# A helical minibinder against a low molecular weight phosphatase family protein

A tyrosine followed closely by several valines marks a helical patch on the target, a low molecular weight phosphatase family protein from Gammaproteobacteria. The sequence used may be one domain of the full protein. A 94-residue minibinder was varied against this patch, and each variant was compared with the reference, meaning the best design up to that point. All structures and effects on binding came from a prediction model, and none was measured.

Target sequence: MKKVLFLCTGNYYRSRMAEEYFNHLCQEANLDYHADSRGISQSLEGNGNVGNIAHEVVEILKAIAVTCHSQNRKPISVSPQDFVEYDHIIALDRTEHLPMLNENFAAFADRVHYLNVGDVHVEPVYVAVVKLVKQIDSLFHNLNAGDKAF

Starting binder: MSEKDRKYARIRFARLVAYFLGLEVSQEQARAFFSRLKAAERESGKISFEDLRRILRDSGIDPDDIKDPEEMDSSEEGEEFLREFAAFLDDIDD

Co-folded model of the target and the binder:
């Protein structure tokens, strides 16, 4: 079984949706992959996020008929061990996440692939979600065909 | 991409558009909605808010249930929504 790690800043919204959606596609196609998600920020308390997962993530997944399996777990910060455990590591917004990874995880930053899914202050939520779904579909298609992820 | 995968991608797209309009739709409604959206986009090259309302109605979805329709139609958010929506339709295989 191969493993995918999705990263965003807080592991509260974007990376949670990516994890759940990718795993849903794998289950439907019997692709022997599993995704997890983590936050690049090492300080997840007091960041204004309430509860385990953004409520809108659960609602969007429900709207597209994807079961959310992780809604009872809290956000989790990425650790150095995670970078060696996963076959593919994907950070959702290069502009935001590349500097963060270079600051705290510089040894691993060149292993990470970057998408362009911005936070709520960068672009409207519907734009970010549409881009996320499209880019996860592309990733899944490549892996399911036996091609390179990127 | 298999034809099954394409079918599900189309339904997911339609459900996503409906969600951001504040609408709940069935799988059958989502399928009809996507088909009509794509046909309208091919015919005219763009989707106006008036077109969107007609297509929803023809798909069995009450367009009066759209969340904040007057603000959506005339707002910067509404304009960007329709522009991104049309661009994404161009990317989806038939």
């Amino acid at each position: 079984m191969k493993k995918v790690l999705f990263l965003c800043t807080g592991n509260y919204y974007r990376s949670r949706m990516a994890e759940e959606y990718f795993n849903h596609l794998c289950q439907e196609a019997n692709l022997d992959y599993h995704a997890d998600s983590r936050g690049i920020s090492q300080s997840l308390e007091g960041n204004g996020n309430v509860g385990n997962i953004a409520h809108e993530v659960v609602e969007i997944l429900k709207a597209i008929a994807v079961t959310c399996h992780s809604q009872n777990r809290k956000p989790i910060s990425v650790s150095p061990q995670d970078f060696v455990e996963y076959d593919h590591i994907i950070a959702l917004d290069r502009t935001e996440h590349l500097p963060m990874l270079n600051e705290n995880f510089a040894a691993f930053a060149d292993r990470v692939h970057y998408l362009n899914v911005g936070d709520v202050h960068v672009e409207p939520v519907y734009v970010a979600v549409v881009k996320l779904v499209k880019q996860i579909d592309s990733l899944f298609h490549n892996l399911n065909a036996g091609d390179k992820a990127f | 991409m298999s034809e099954k995968d394409r079918k599900y991608a189309r339904i997911r797209f339609a459900r996503l558009v409906a969600y951001f309009l504040g609408l709940e739709v069935s799988q059958e409604q989502a399928r009809a909605f996507f088909s009509r959206l794509k046909a309208a986009e091919r015919e005219s090259g763009k989707i106006s808010f008036e077109d969107l309302r007609r297509i929803l109605r023809d798909s069995g979805i009450d367009p009066d249930d759209i969340k904040d329709p007057e603000e959506m139609d005339s707002s910067e958010e509404g304009e960007e929504f329709l522009r991104e929506f049309a661009a994404f339709l161009d990317d989806i295989d038939d």

The target's tyrosine is Tyr126, and in the starting model it met both of the binder's contact helices. From helix 1, Phe20 lay against it and against the target's Ile60, Val125 and Val129, while Arg12, Arg15, Leu16 and Tyr19 covered the area around the target's Ile64. From helix 5, Glu77 and Phe81 made hydrogen bonds to Tyr126 through their backbone, Glu84 touched the target's Val127, and Phe88 rested on its Val130 and Lys134. Every change below was made in the binder.

## Helix 1 and the surface around the target's Ile60

Tyr19Met ranked far lower than the starting design. In helix 1, the tyrosine had lain across the target's Glu59, Ile60 and Ala63, and with methionine the model found no convincing arrangement of the complex. Methionine is hydrophobic too, but it is narrow and flexible and lacks a hydroxyl. This partly polar surface probably suits a broad, rigid ring with a polar tip.

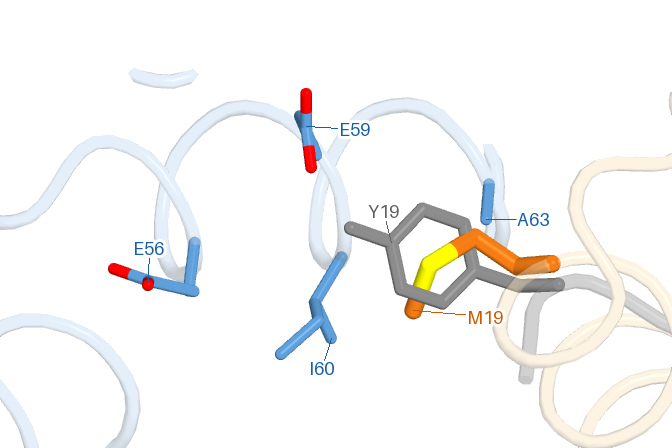
Tyr19Met beside the target's Glu56, Glu59, Ile60 and Ala63, with the old side chain in gray, the new one in orange and target residues in blue. Each close-up shows one of several predicted models, with close polar atoms joined by dashes; a bond that most other predictions lack is treated as absent in the text.

Leu16Phe/Tyr19His/Glu80Thr also came out far behind in the prediction. Leu16 had touched the target's Ile64, and Glu80 in helix 5 had only grazed Pro124, Tyr126 and Val127. The variant could not be placed reliably. Phenylalanine may have crowded position 16, or the smaller, more polar histidine may have covered Ile60 poorly, but the effects could not be separated.

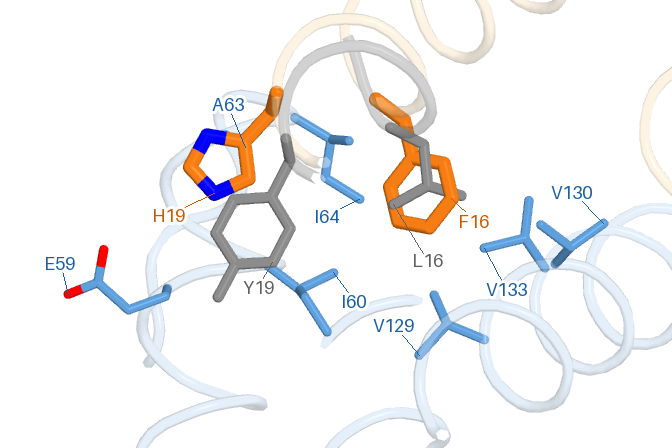
Leu16Phe and Tyr19His, shown with the target's Glu59, Ile60, Ala63, Ile64, Val129, Val130 and Val133.

## The binder's termini and the length of helix 1

Asp5Glu ranked higher and became the reference. Near the start of helix 1, aspartate had made no consistent contact, whereas glutamate formed a hydrogen bond to the target's His141. The extra methylene plausibly brought the same acidic group within reach. The binder's Met1 also settled against the target's Asp137, while Phe88 lost its contact with Lys134.

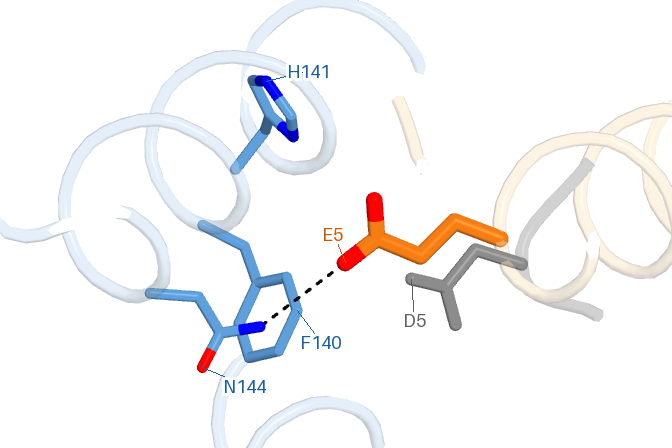
Asp5Glu near the target's Phe140, His141 and Asn144.

Arg12Ala/Phe20Tyr was a far poorer predicted binder than this new reference. Arg12 had hydrogen bonded to the target's Tyr21 and lain against both that ring and Ile64, neither of which alanine would be likely to reach. Tyrosine at position 20 added a hydroxyl where phenylalanine had sat among Ile60, Val125, Tyr126 and Val129, and burying a hydroxyl without a partner is costly. Either change could explain why no dependable complex emerged.

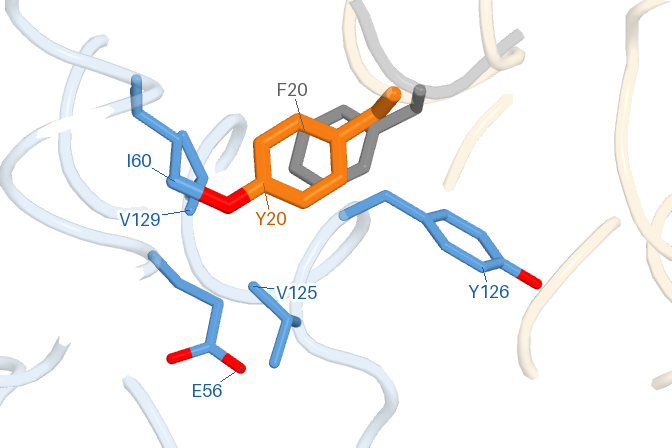
Phe20Tyr among the target's Glu56, Ile60, Val125, Tyr126 and Val129.

Asp94Asn scored below the reference. Neither residue at this position, the binder's C-terminus, made steady contact with the target. The change removed a negative charge, and the distant contact between the binder's Met1 and the target's Asp137 disappeared, but the contacts offered no clear explanation.

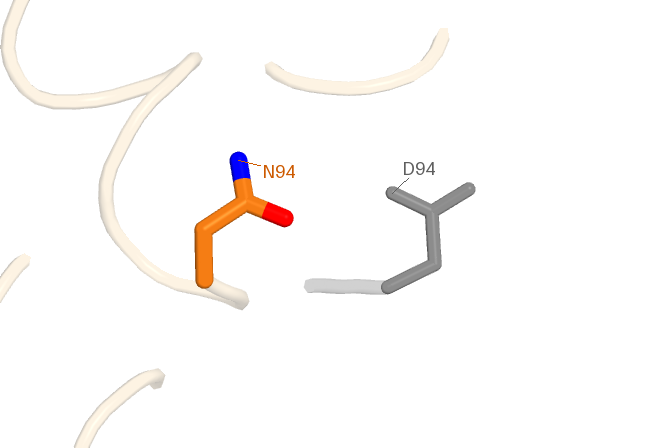
Asp94Asn, with the earlier binder laid onto the new pose and no target residue near enough to draw.

The conservative change Arg12Lys was predicted to destabilize the complex greatly. Lysine kept the hydrogen bond to the target's Tyr21 and the contacts with Tyr21 and Ile64, and it even added a salt bridge to Asp137. Elsewhere, the binder's Met1 left Asp137 and its Asp91 left Lys134. Arginine's flat guanidinium group may fit against Tyr21 in a way that a compact amine cannot, although the contacts alone did not account for so large a drop. A new salt bridge was no guarantee of a better prediction.

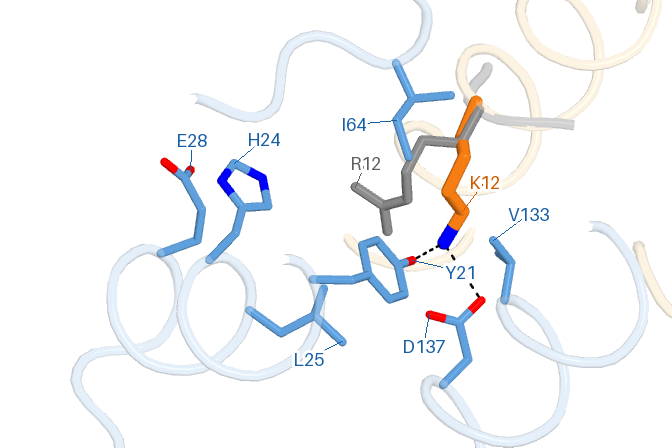
Arg12Lys with the target's Tyr21, His24, Leu25, Glu28, Ile64, Val133 and Asp137.

## The hydrophobic surface around the target's Val129

Leu16Ser/Phe20Trp ranked far below the reference. In that reference, Leu16 reached the target's Ile64, Val129 and Val133, forming a continuous nonpolar patch with Phe20 one helical turn away. The variant had no trustworthy binding pose. Serine would put a small polar group against aliphatic side chains, and tryptophan may have been too bulky for the space beside Tyr126.

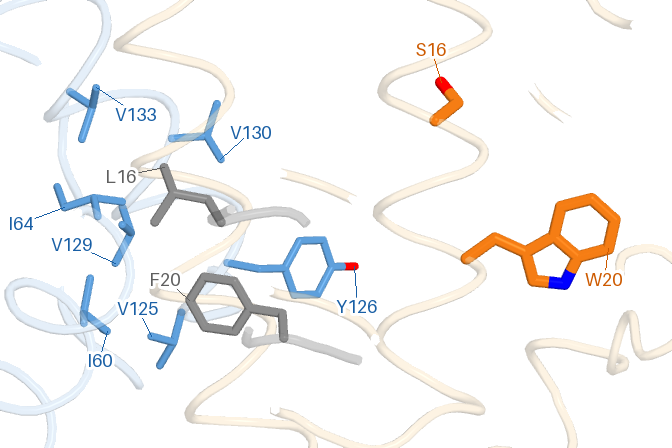
Leu16Ser/Phe20Trp laid onto the earlier design's pose, with the target's Ile60, Ile64, Val125, Tyr126, Val129, Val130 and Val133.

With Leu16Ala/Phe20Leu, the design again fell far behind in the prediction, and the model could not settle on a complex. Both positions stayed hydrophobic, but both side chains shrank, which probably left the target's Ile60, Ile64 and Val129 poorly covered. Nonpolar character alone did not seem to be enough for this pair.

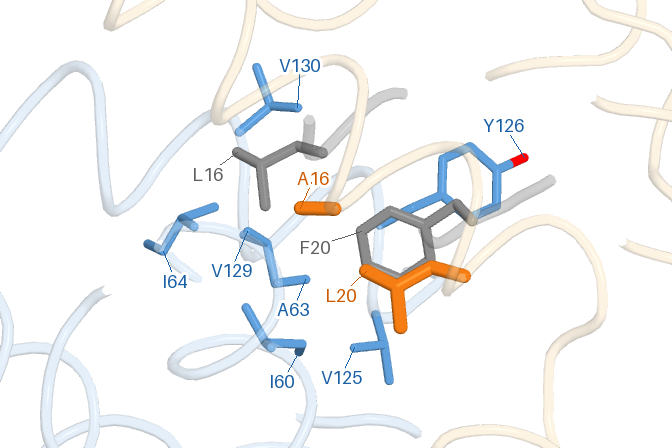
Leu16Ala/Phe20Leu facing the target's Ile60, Ala63, Ile64, Val125, Tyr126, Val129 and Val130.

Leu16Phe/Phe20Arg scored far below the reference as well, with no credible placement on the target. Arginine would carry a charge into the hydrophobic surroundings of Phe20, and a ring at position 16 might not fit where leucine had. Because the two positions changed together, the loss could not be assigned to either.

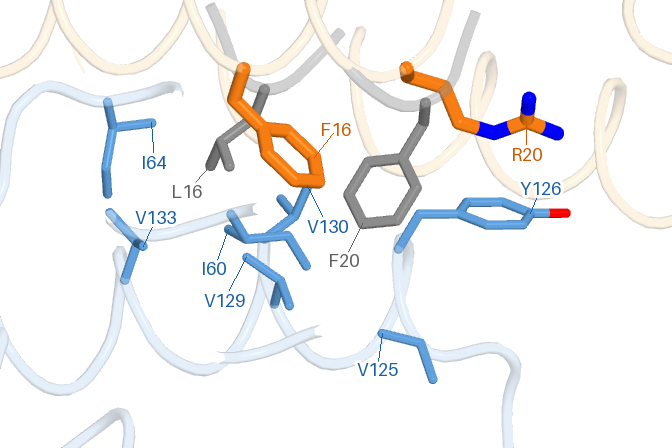
Leu16Phe/Phe20Arg beside the target's Ile60, Ile64, Val125, Tyr126, Val129, Val130 and Val133.

## Helix 5, the interface rim and the binder's outer positions

Phe34Tyr/Asp90Ser came out ahead in the prediction, and both changes were carried forward. Neither position 34 in helix 2 nor position 90 in helix 5 touched the target consistently, before or after. The binder actually lost the contacts of Met1 with the target's Asp137 and of Asp91 with Lys134, so the interface did not explain the gain. The same contacts had vanished with Arg12Lys, which suggests that their loss was not what made that variant fare so badly.

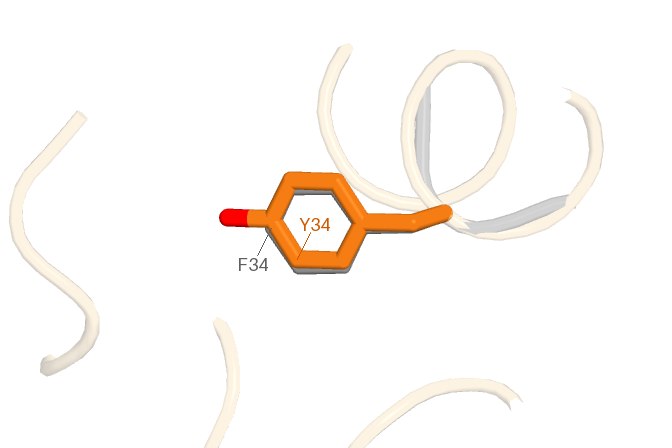
Phe34Tyr, with no target residue close enough to be shown.

Tyr8Asn/Glu50Asp/Glu84Val was a better predicted binder still and replaced the reference. Tyr8 in helix 1 had found no steady partner, whereas asparagine lay against the target's Glu28 and hydrogen bonded to it. In helix 5, Glu84 had touched Tyr126 and Val127, and valine now met Tyr126 and Val130, a sensible match of a nonpolar side chain to a nonpolar surface. Position 50 in helix 3 remained out of contact.

The surrounding contacts shifted too. The binder's Phe20 regained the target's Ile60, a contact that had lapsed in the preceding reference, and Asp91 returned to Lys134. Meanwhile Phe13 lost Val130, Leu16 lost Val133 and Phe88 lost Val127. Asn8 and Val84 were both plausible contributors to the gain, but neither was tested alone.

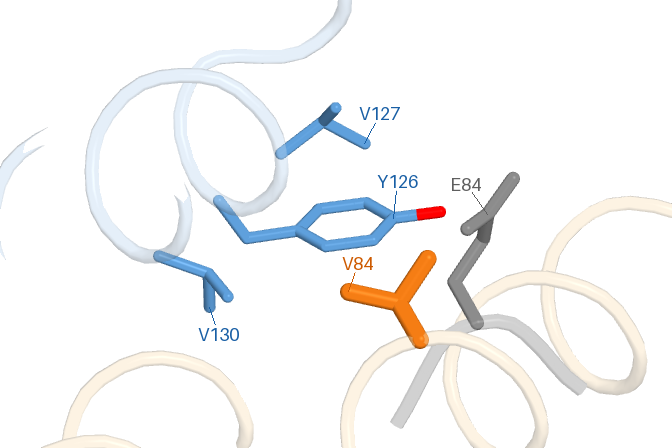
Glu84Val against the target's Tyr126, Val127 and Val130.

Asp62Asn ranked about level with the reference and was not kept. This loop position had no regular contact with the target in either form, and its charge appeared to matter little.

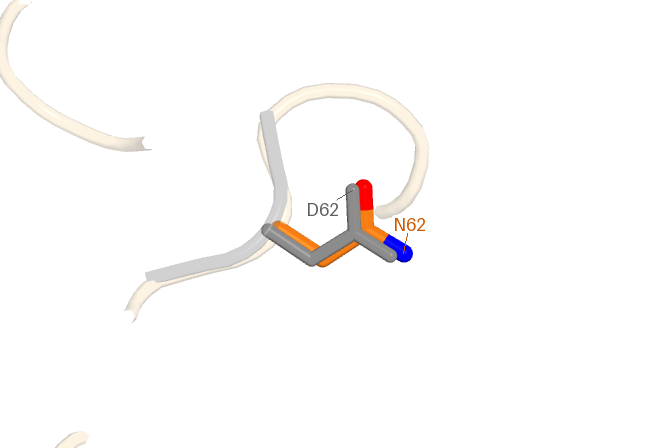
Asp62Asn, with no target residue within drawing range.

Glu5Asp/Phe85Ala/Phe88Trp was predicted to destabilize the complex. Phe85 in helix 5 had covered the target's Tyr126 and Val130, and alanine held on to neither. Tryptophan at position 88 kept the same partners as phenylalanine, namely Val130, Val133 and Lys134. Glu5 by now only brushed Ala29, Phe140 and Asn144, while aspartate touched His141, and the binder's Asn8 no longer rested against Glu28. Removal of the Phe85 ring was the most obvious possible cause, though it was not isolated.

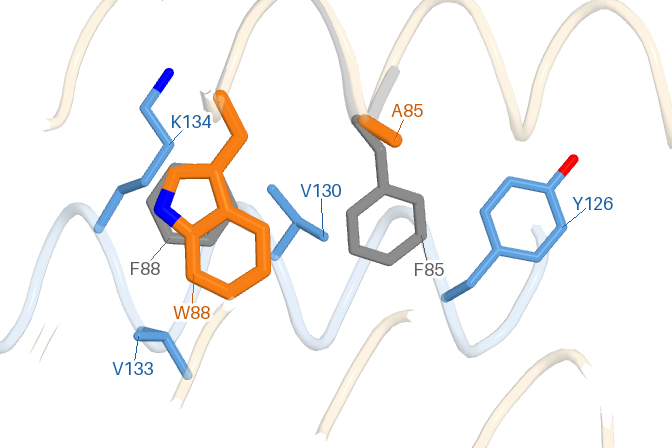
Phe85Ala and Phe88Trp with the target's Tyr126, Val130, Val133 and Lys134.

Lys46Thr left the prediction essentially unchanged, and the reference stood. Neither lysine nor threonine in this loop engaged the target, so the change had no evident route to the interface.

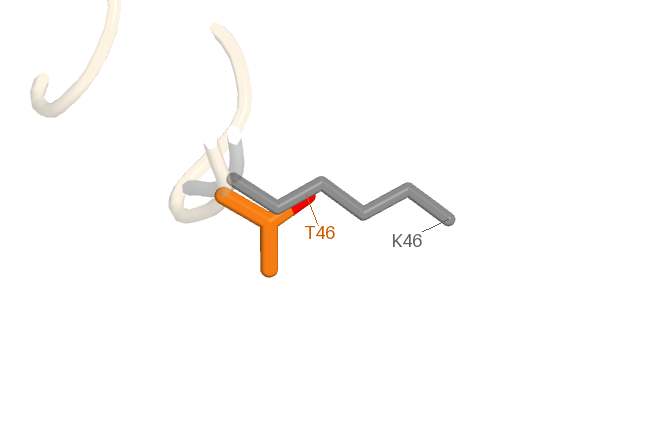
Lys46Thr, with no target residue close enough to appear.

## Contacts near the target's Tyr126 and His141

Met1Leu/Tyr19Arg/Phe20Ile ranked far lower and yielded no reliable model of the complex. Met1 at the N-terminus had been touching the target's His141, and the other two changes removed adjacent rings that shared Ile60. Arginine might in principle pair with the target's Glu59, but any such benefit was insufficient here. The result was consistent with the earlier losses involving positions 19 and 20, without singling out either.

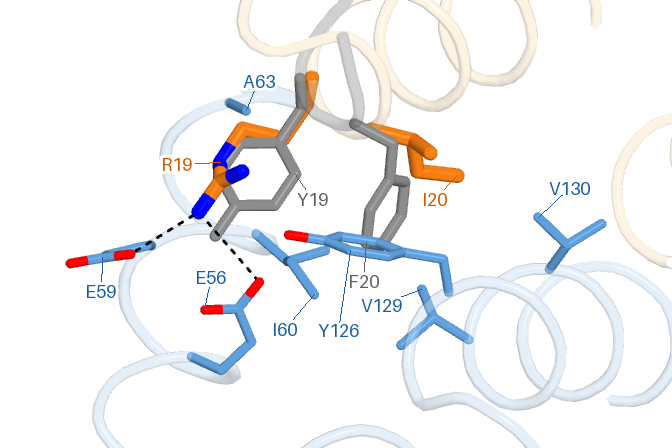
Tyr19Arg and Phe20Ile near the target's Glu56, Glu59, Ile60, Ala63, Tyr126, Val129 and Val130.

On its own, Glu5Asp scored about the same as the reference, so glutamate stayed. Both side chains only skimmed the target's Phe140 and Asn144, and the binder's Asn8 again stopped resting against Glu28. The earlier advantage of glutamate thus seemed to depend on context, since its hydrogen bond to His141 was absent from this reference. The result also pointed to positions 85 and 88 as the likelier source of the loss with Glu5Asp/Phe85Ala/Phe88Trp.

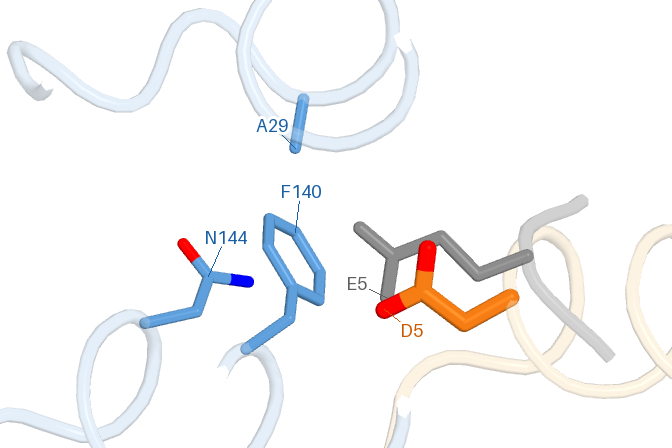
Glu5Asp beside the target's Ala29, Phe140 and Asn144.

Phe81Leu came out behind in the prediction. Leucine still touched the target's Tyr126 from helix 5, but it could not offer ring-to-ring contact, which may be what this position favors. Helix 1 also rearranged its contacts. Glu5 hydrogen bonded to the target's His141, and Phe13 and Leu16 reached Val130, but Asn8 lost Glu28 altogether and Phe20 lost Ile60. The drop may therefore have reflected a shift across the interface as well as the local change.

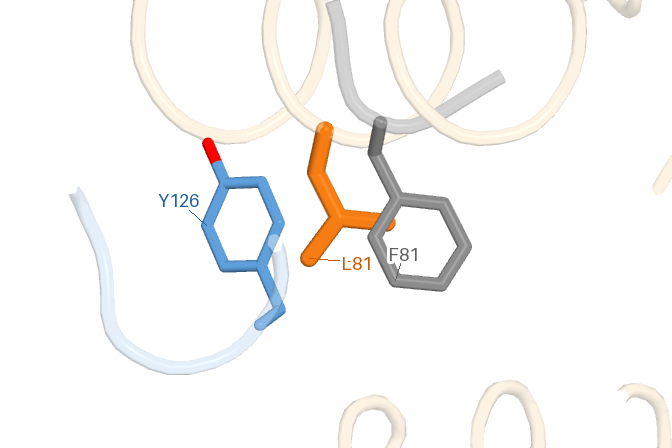
Phe81Leu next to the target's Tyr126.

## What the target asks of a binder

The best design overall carried Asp5Glu/Tyr8Asn/Phe34Tyr/Glu50Asp/Glu84Val/Asp90Ser. It ranked far higher than the starting design, and its interface was predicted with confidence.

Best design: MSEKERKNARIRFARLVAYFLGLEVSQEQARAFYSRLKAAERESGKISFDDLRRILRDSGIDPDDIKDPEEMDSSEEGEEFLRVFAAFLSDIDD

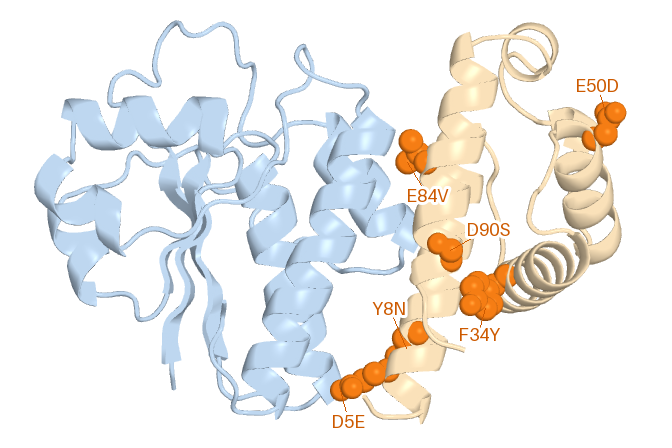
The whole final complex, with the target in pale blue, the binder in pale orange and the side chains that differ from the start as orange spheres.

On helix 1, the predictions favored keeping arginine at position 12 and tyrosine at 19, where single changes caused large losses. In the best design, Arg12 met the target's Tyr21 and Ile64 and formed a salt bridge with Glu28, while Tyr19 covered Glu59, Ile60 and Ala63. Leu16 and Phe20 filled the hydrophobic surface around Val129, and every variant that altered them ranked far lower, though always with other changes present. Arg15, which hydrogen bonded to the backbone of the target's Ala63, was never varied.

On helix 5, the favored designs presented a nonpolar face to the target's Tyr126, Val130 and Val133, made of Phe81, Val84, Phe85 and Phe88. The ring at position 81 had the most direct support. Polar partners belonged at the rim, with Asn8 at the target's Glu28 and Asp91 at its Lys134, while position 5 accepted either acidic residue in the best design.

The predictions argued against shrinking or enlarging the central hydrophobic side chains, putting charge or hydroxyl groups at positions 16 and 20, and treating lysine as a substitute for Arg12. They favored preserving that core and seeking gains around its edges.